Target, a flavodoxin from Bacteroidota: MKTAIIFSSKHGTTEKVAGILAENLGKENISLINLKKDKNPDLNAYDSVILGTAIYAGNPIKNIKSFALKNESNLKNKKVGLFICGMDPGKEKQEEQMKASFPDSLMQQAKTKHYLGGEFIFEDMNFFERFIIKKISKAEKSISLIHHENIKKFVEEFKDEENPVET

Starting binder, a 76-residue minibinder: GLLDSLKALYNSDPKSKEEVYELLQQAFAEALDEKDDDADEVDLTEDEAEVLEEVLTKYFGDNEEDIMMAMIHIYN

In silico complex, binder last:
């Protein structure tokens, strides 16, 4: 069984979380697909799809939802998992952001949907590097709040309806 | 656009640190919304970066935790 983990990120937490999911699911049958590099992946190659998006300025980025809408009919017959990367805003806000990030059809279809955490890495922020050198001495250069418990739940729920891989 | 929003925030009278975080978040969310649907971040001009620095300094001074929290609100 082949699974695509599809995300959209130039760098940062979404790509890292996608990698952690691939490790826990078994890398041999997982393709990591960054929409920034491969805008039109061939979904016919995959039996299962995981879509991962991120939050910017409190709102989901648009391109994963746009991709999901464009490919809605092809995704309809596949096993689907959904995740958001971001700092945990509390349960009500999480629900709002999840609904805003993905089409209603996929939200209903998904075998698992979770917030998997966020990371903040100063080195990836060109204009803030200049400001931070002035204001923040030798202090912490990144904050990582990856929700490993939710990653475990995601993996368990995504696999729960399948027999162990025979091939 | 974003430059005008940041200048307005600099000249505003926010009642708490939380209000500054929310106004920053709103300004960047609006700026992203004006970009193409496949944009996932806002690139700052030099002028925008300078005004943002002035905003952060005015409301947070040199407090590293407050500045980091503001950055988290923008990038998450």
């Amino acid at each position: 069984m082949k699974t695509a983990i599809i995300f959209s990120s130039k760098h940062g937490t979404t790509e890292k979380v996608a990698g952690i999911l691939a490790e826990n699911l078994g890398k041999e049958n997982i393709s990591l697909i960054n929409l920034k590099k491969d805008k039109n992946p061939d979904l016919n190659a995959y039996d299962s799809v995981i879509l991962g998006t991120a939050i910017y300025a409190g709102n989901p980025i648009k391109n994963i939802k746009s991709f999901a809408l464009k490919n809605e009919s092809n995704l309809k017959n596949k096993k689907v998992g959904l995740f958001i990367c971001g700092m945990d805003p509390g349960k009500e806000k999480q629900e709002e952001q999840m609904k805003a990030s993905f089409p209603d059809s996929l939200m209903q279809q998904a075998k698992t949907k979770h917030y998997l955490g966020g990371e903040f890495i100063f080195e990836d922020m060109n204009f803030f590097e200049r400001f931070i050198i002035k204001k923040i001495s030798k202090a912490e250069k990144s904050i990582s709040l990856i929700h490993h418990e939710n990653i475990k739940k995601f993996v368990e729920e995504f696999k729960d309806e399948e027999n162990p891989v025979e091939t | 656009g974003l430059l005008d929003s940041l200048k307005a925030l600099y000249n505003s009278d926010p009642k708490s640190k939380e209000e500054v975080y929310e106004l920053l978040q709103q300004a960047f969310a609006e700026a992203l919304d004006e970009k193409d649907d496949d944009a996932d971040e806002v690139d700052l001009t030099e002028d925008e970066a300078e005004v943002l620095e002035e905003v952060l300094t005015k409301y947070f001074g040199d407090n590293e935790e407050d500045i980091m929290m503001a950055m988290i609100h923008i990038y998450n």

The site has two neighboring regions. In one, target Y56, A57 and G58 form a loop near the lysines K36 and K62, and the binder covers it with helix 2, the following acidic loop and its C-terminus. The other is largely hydrophobic, running from target F120 to I136, and faces binder helices 3 and 4. All structures and binding effects here are computed and would need experiments to confirm them. Each mutant is built on the best design so far and compared with it.

With F28Y/L56M, the predicted association with the target deteriorates. In helix 2, Y28 keeps the phenylalanine's contact with target Y56 and adds a hydrogen bond to target E129. In helix 3, L56 rested on target F131, whereas M56 only grazes target I132. Weaker packing there may outweigh the new bond, but the two mutations are not separated. The starting design stays.

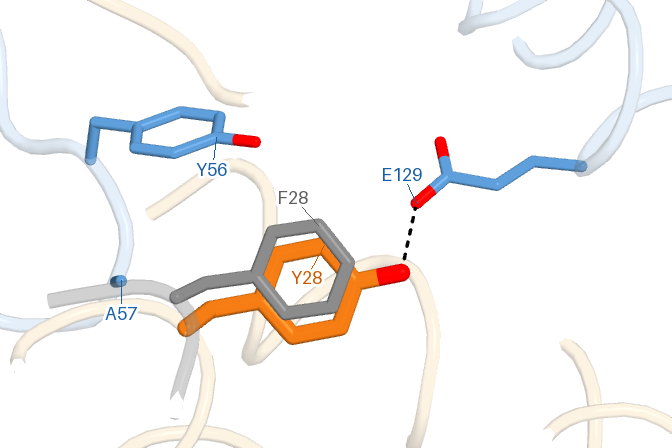
F28Y near target Y56, A57 and E129, with the old side chain in gray, the new one in orange and target residues in blue. Throughout, dashed lines are the polar contacts of just the one model drawn; some don't hold up in repeat predictions, and the text doesn't count them.

Calculations indicate that L32A/E53Y is about neutral toward complex formation. A32 in helix 2 still reaches target Y56 despite its small size. In helix 3, E53 lay against target F131 and paired with target K134, while Y53 lies against target K135 and I136. Trading a salt bridge for aromatic packing may be an even exchange, and neither mutation is kept.

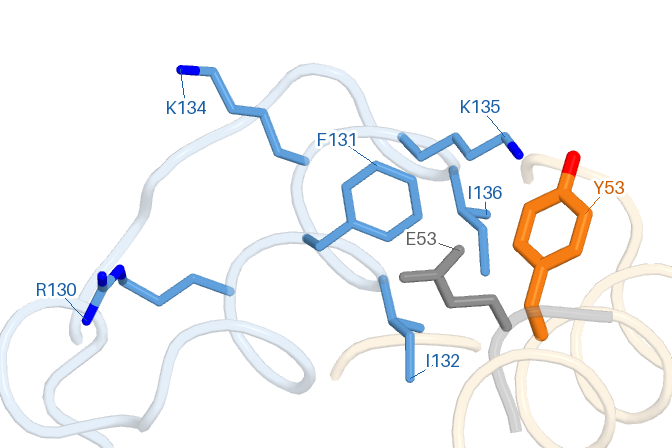
E53Y with target residues R130, F131, I132, K134, K135 and I136.

Under L32R/E41W/A49M/E53Y, the predicted affinity hardly moves. The binder shifts, and its larger side chains find new partners. In the loop, W41 extends from target Y56 to K10 and K36; in helix 3, M49 leaves target F127 for F128 and I132, and Y53 again meets target K135 and I136. R32 bonds to the backbone of target P60 but puts a positive charge beside target K62, which may offset the added packing. The starting design remains.

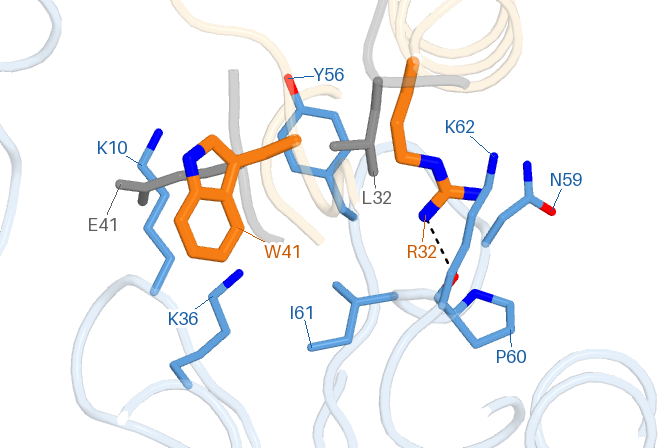
E41W and L32R among target K10, K36, Y56, N59, P60, I61 and K62.

Computed against the best design so far, F28Y/D37T/D62S/I67V is positive for binding. Y28 again bonds to target E129. Two loop salt bridges disappear: T37 now only brushes target K62, and S62 no longer pairs with target K135. In helix 4, V67 sits on target I133, where I67 sat on target F131. The whole binder settles differently, bringing its L44 and E46 onto target F128. The new fit may be the reason, though no single mutation can take the credit. All four are carried forward.

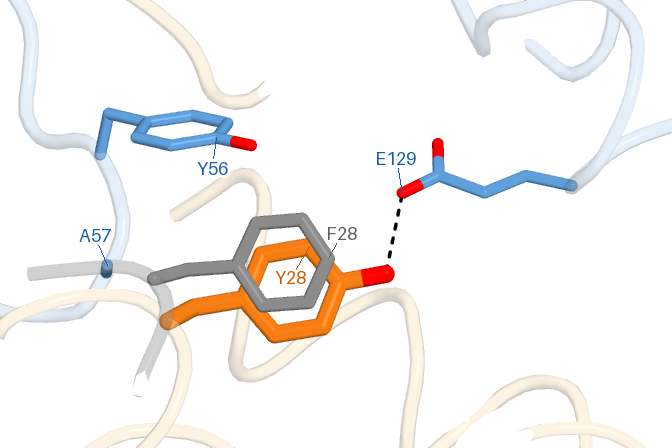
F28Y beside target Y56, A57 and E129.

The E41D mutant's predicted affinity increases. This loop glutamate touched target Y56 and hydrogen-bonded to target H11. Aspartate, one methylene shorter, keeps the Y56 contact, pairs with target K10 and bonds to target N126. Nearby, binder D33 and K35 gain bonds to target K62. The shorter reach seems to place the same charge better and help seat the loop. E41D is kept.

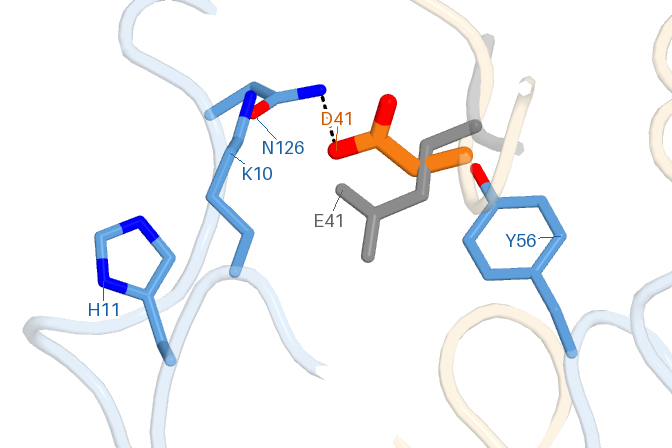
E41D with target K10, H11, Y56 and N126.

Modeling suggests that, upon E46A/H73K, the binder loses much of its affinity. No reliable bound arrangement emerges, so we have only the old contacts to consider. E46 in helix 3 lay on target F128, and H73 in helix 4 scarcely reached target A57 and G58. This pair alone cannot tell us which mutation matters, and both are dropped.

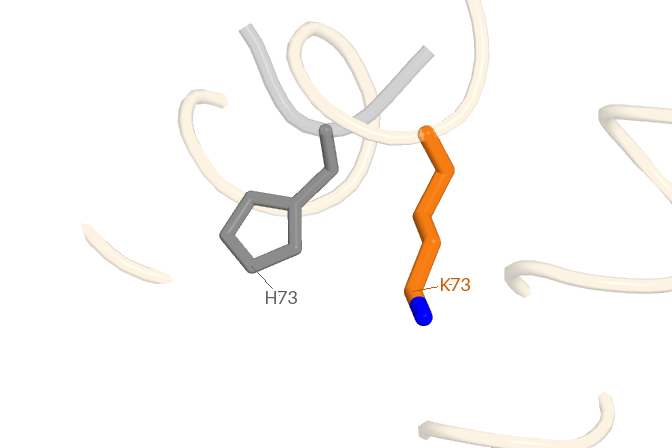
H73K, with no target residue close enough to be drawn.

With E46V/M71F, the modeled association weakens. V46 still touches target F128, and F71 in helix 4 meets the same target residues as the methionine: F120, M125, E129 and I133. Farther away, binder D33 and K35 lose their backbone hydrogen bonds with target K62. A rigid ring or a branched valine might fit less comfortably and disturb the distant loop, but we cannot say which. Neither is retained.

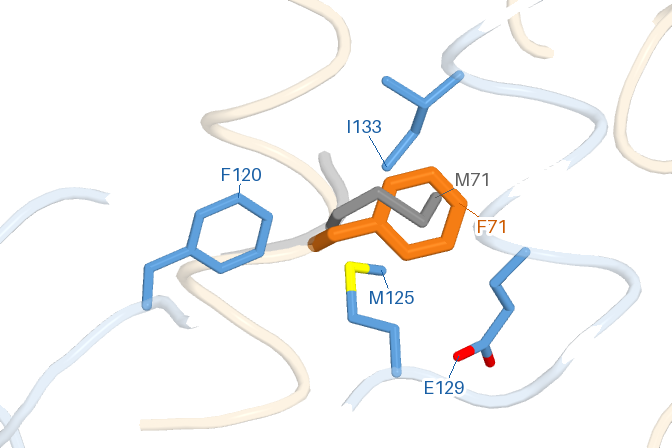
M71F against target F120, M125, E129 and I133.

Calculations indicate that L44F/L52I/E53D/M71I strongly disfavors complex formation, and the binder cannot be placed with confidence. All four original residues faced the target's hydrophobic region: loop residue L44 on target F128, L52 and E53 of helix 3 on target I132, and M71 on target F120 and I133. E53 also paired with target K135. Changing bulk, branching and reach together probably spoils the fit. The mutant is set aside.

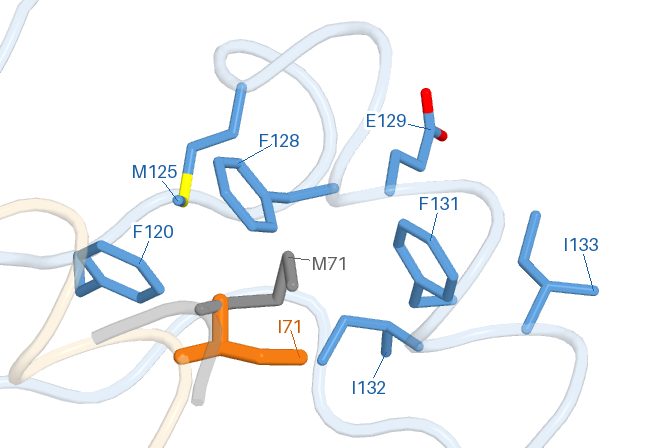
M71I near target F120, M125, F128, E129, F131, I132 and I133.

Under Y28F/T37D/D41E/V67I, which restores four starting residues, the predicted affinity moves downward. F28 has no hydroxyl for target E129. E41 keeps the salt bridge to target K10 but bonds to target H11 in place of N126, and I67 touches target I136 in place of I133. D37 regains its salt bridge to target K62, which apparently does not compensate. The earlier substitutions stay, supported as a group.

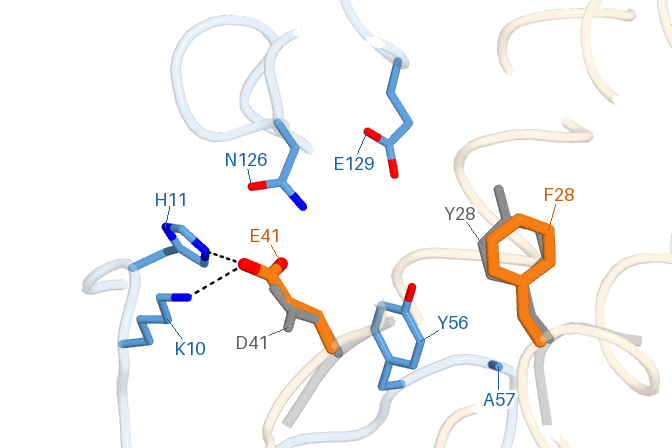
D41E and Y28F with target K10, H11, Y56, A57, N126 and E129.

Computed against the best design so far, E46A alone is strongly negative for binding, with no dependable model of the complex. This mutation is thus sufficient to account for the E46A/H73K result. The carbon chain of glutamate can lie against an aromatic ring such as target F128. Valine kept that contact, and alanine may be too short, although the lost charge could also matter. E46 stays.

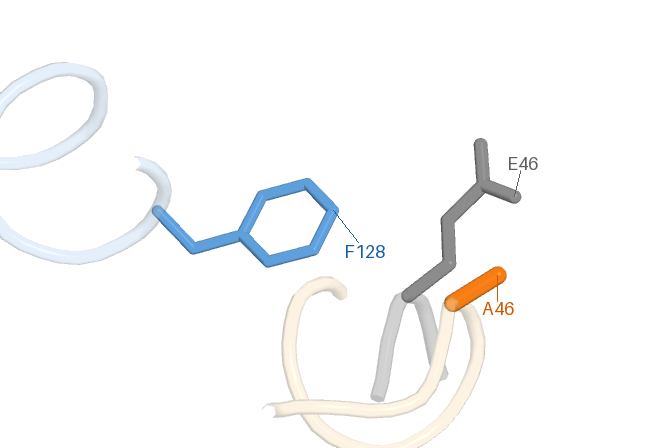
E46A beside target F128, with the mutant laid onto the earlier design's pose.

The L32M/E53L mutant's predicted affinity decreases. M32 still rests on target Y56, and L53 keeps the packing against target I132, K135 and I136. Leucine cannot make the salt bridge to K135, however, and binder D33 also loses its bridge to target K62. These losses may contribute, but E53Y gave up the same charge in two neutral mutants in earlier backgrounds, so charge need not be the whole explanation. Both mutations are discarded.

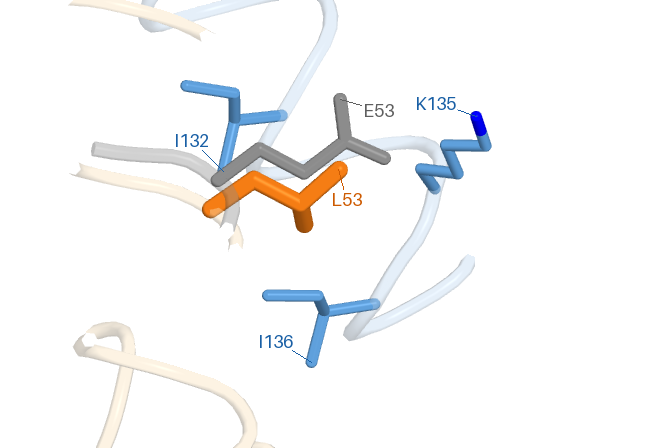
E53L against target I132, K135 and I136.

Modeling suggests that, upon E30K/H73K, the binder gains affinity. Position 30 in helix 2 has no lasting contact with the target before or after, and K73, like the histidine, only skims target A57 and G58. The contacts do not explain the gain. Making this very acidic binder less negative could act at longer range, but that is conjecture. Both lysines are carried forward.

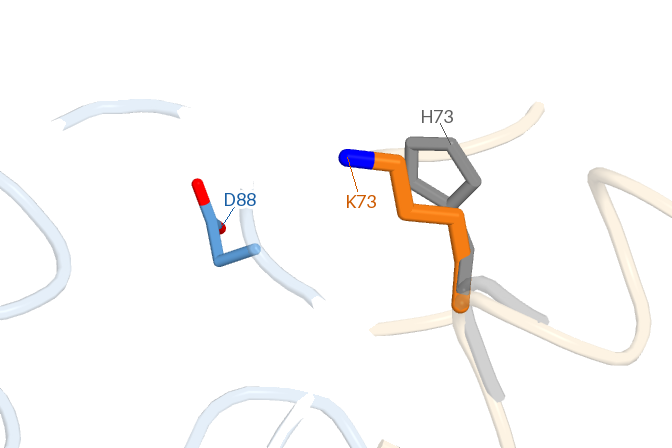
H73K with target D88.

With D33G, the predicted association deteriorates sharply. D33 in helix 2 held target K62 through both a salt bridge and a backbone hydrogen bond, and G33 makes no stable contact. Binder K35 also lets go of K62, and binder D43 of target N126. Glycine removes the charge and frees the backbone, so it probably loosens the adjoining loop as well. D33 is retained.

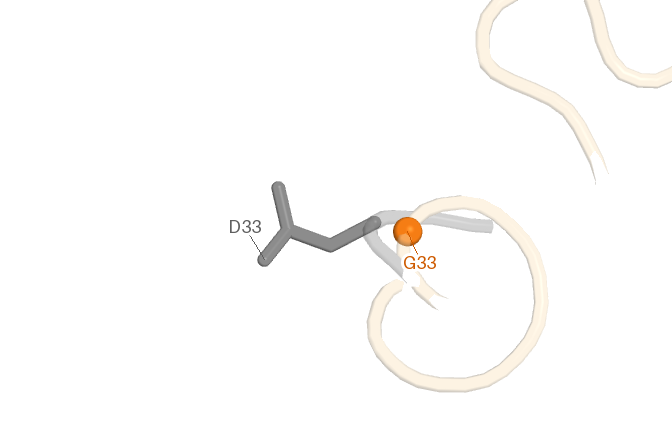
D33G, with the old binder laid onto the new pose and no target residue close enough to be drawn.

Calculations indicate that T37D/V67Q strongly disfavors complex formation, leaving no trustworthy bound structure. T37 lay against target K62 and N63, and V67 against target I133. Earlier designs with D37 did form a modeled complex, so suspicion falls on the polar glutamine facing a hydrophobic partner, although it is not tested alone. Neither mutation is kept.

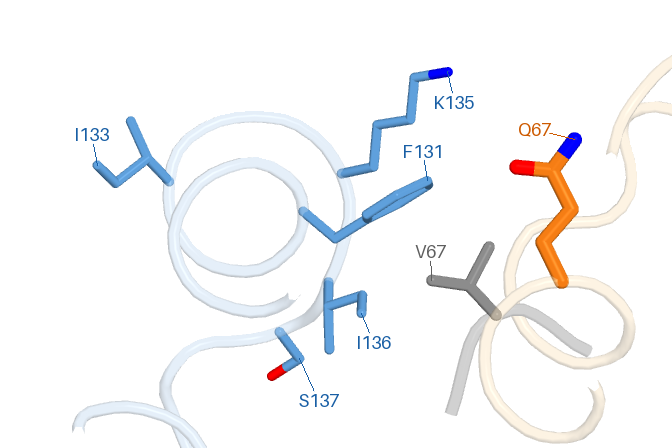
V67Q near target F131, I133, K135, I136 and S137.

Under L44F, the predicted affinity falls steeply. The ring keeps leucine's contacts with target F128 and E129 and adds target N126. Yet binder Y28 comes off target Y56, and binder D33 and K35 lose their backbone hydrogen bonds with target K62. The extra bulk seems to pry other parts of the interface apart, which may also have affected the earlier mutant containing L44F. Leucine stays.

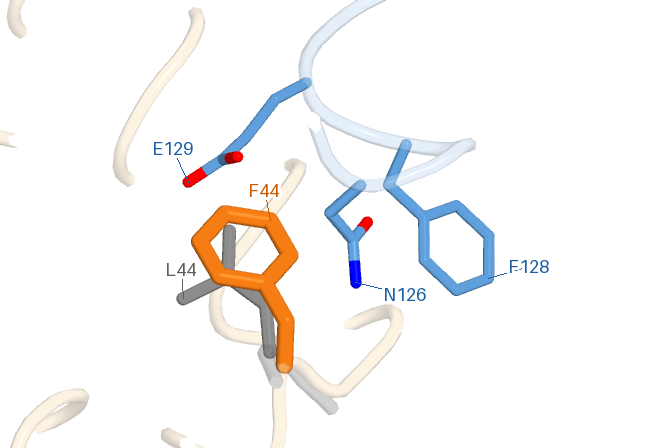
L44F against target N126, F128 and E129.

Computed against the best design so far, Y28F/D33E/K35D/Y75E is strongly negative for binding, and the binder's position becomes uncertain. Y28 bonded to target E129, while D33 and loop residue K35 held target K62. Y75 in helix 4 packed against target Y56 and M125 and bonded to the backbone of target N126. A carboxylate in place of that ring, near target E129, is a plausible cause, though the other mutations may share the blame. None is carried forward.

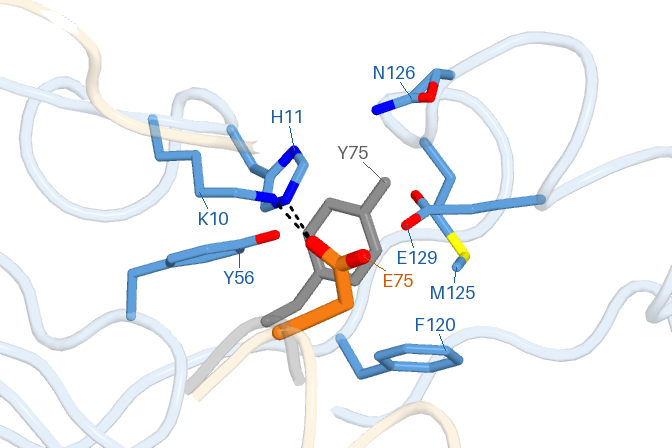
Y75E among target K10, H11, Y56, F120, M125, N126 and E129.

The V67W mutant's predicted affinity decreases. Valine touched only target I133, whereas tryptophan spreads over target I132, I133 and I136. Meanwhile binder L44 leaves target F128, and binder E53 leaves target I136. The large ring probably gains its contacts at the expense of its neighbors, so V67 remains.

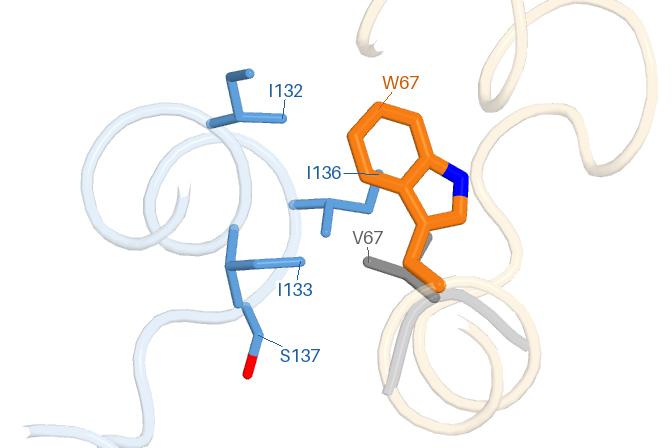
V67W against target I132, I133, I136 and S137.

Modeling suggests that, upon Q25N/T37I/E46A/M71I, the binder loses a great deal of affinity, and no convincing complex forms. Q25 in helix 2 rested on target A57 and G58, T37 on target K62 and N63, and M71 on the hydrophobic patch around target F120. Because E46A had an equally severe outcome alone, we learn little about the other three mutations. All are dropped.

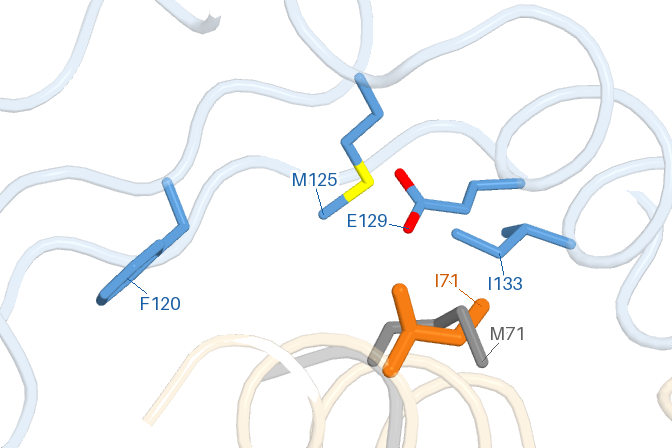
M71I beside target F120, M125, E129 and I133.

The best design overall carries F28Y/E30K/D37T/E41D/D62S/I67V/H73K. It is predicted to bind far better than the starting design, with a confidently modeled interface.

Final binder: GLLDSLKALYNSDPKSKEEVYELLQQAYAKALDEKDTDADDVDLTEDEAEVLEEVLTKYFGSNEEDVMMAMIKIYN

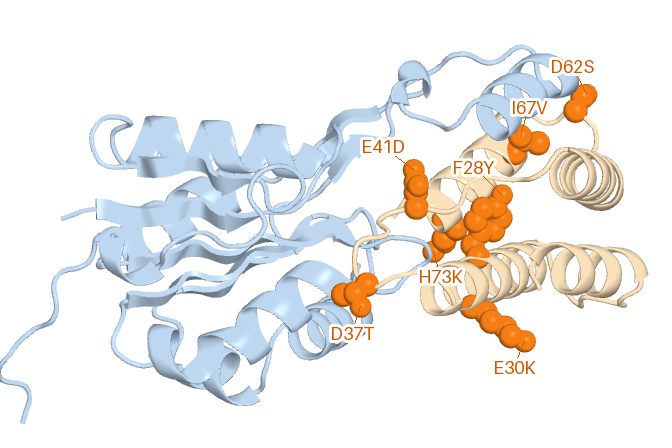
The whole final complex, with the target in pale blue, the binder in pale orange and the side chains that differ from the start as orange spheres.

The predictions favor a binder that surrounds target Y56 with aromatic and aliphatic side chains, here Y28, L32, V42, I74 and Y75, while its C-terminal backbone bonds to target A57 and G58. Beside these, they favor short acidic residues: binder D33 for target K62, and binder D41 near target N126 and K10.

On the hydrophobic region, they favor side chains of moderate size: binder L44 and E46 on target F128, V67 on target I133, and M71 across target F120, M125 and I133. Binder L52, L56, M68 and I72 extend this packing, and E53 adds a salt bridge to target K135. The support for Y28, T37, S62, M71 and the lysines at 30 and 73 comes only from combined mutations.

The clearest things to avoid, by these predictions, are glycine at binder position 33, alanine at 46, and large rings at 44 or 67, where added local contacts come with losses elsewhere.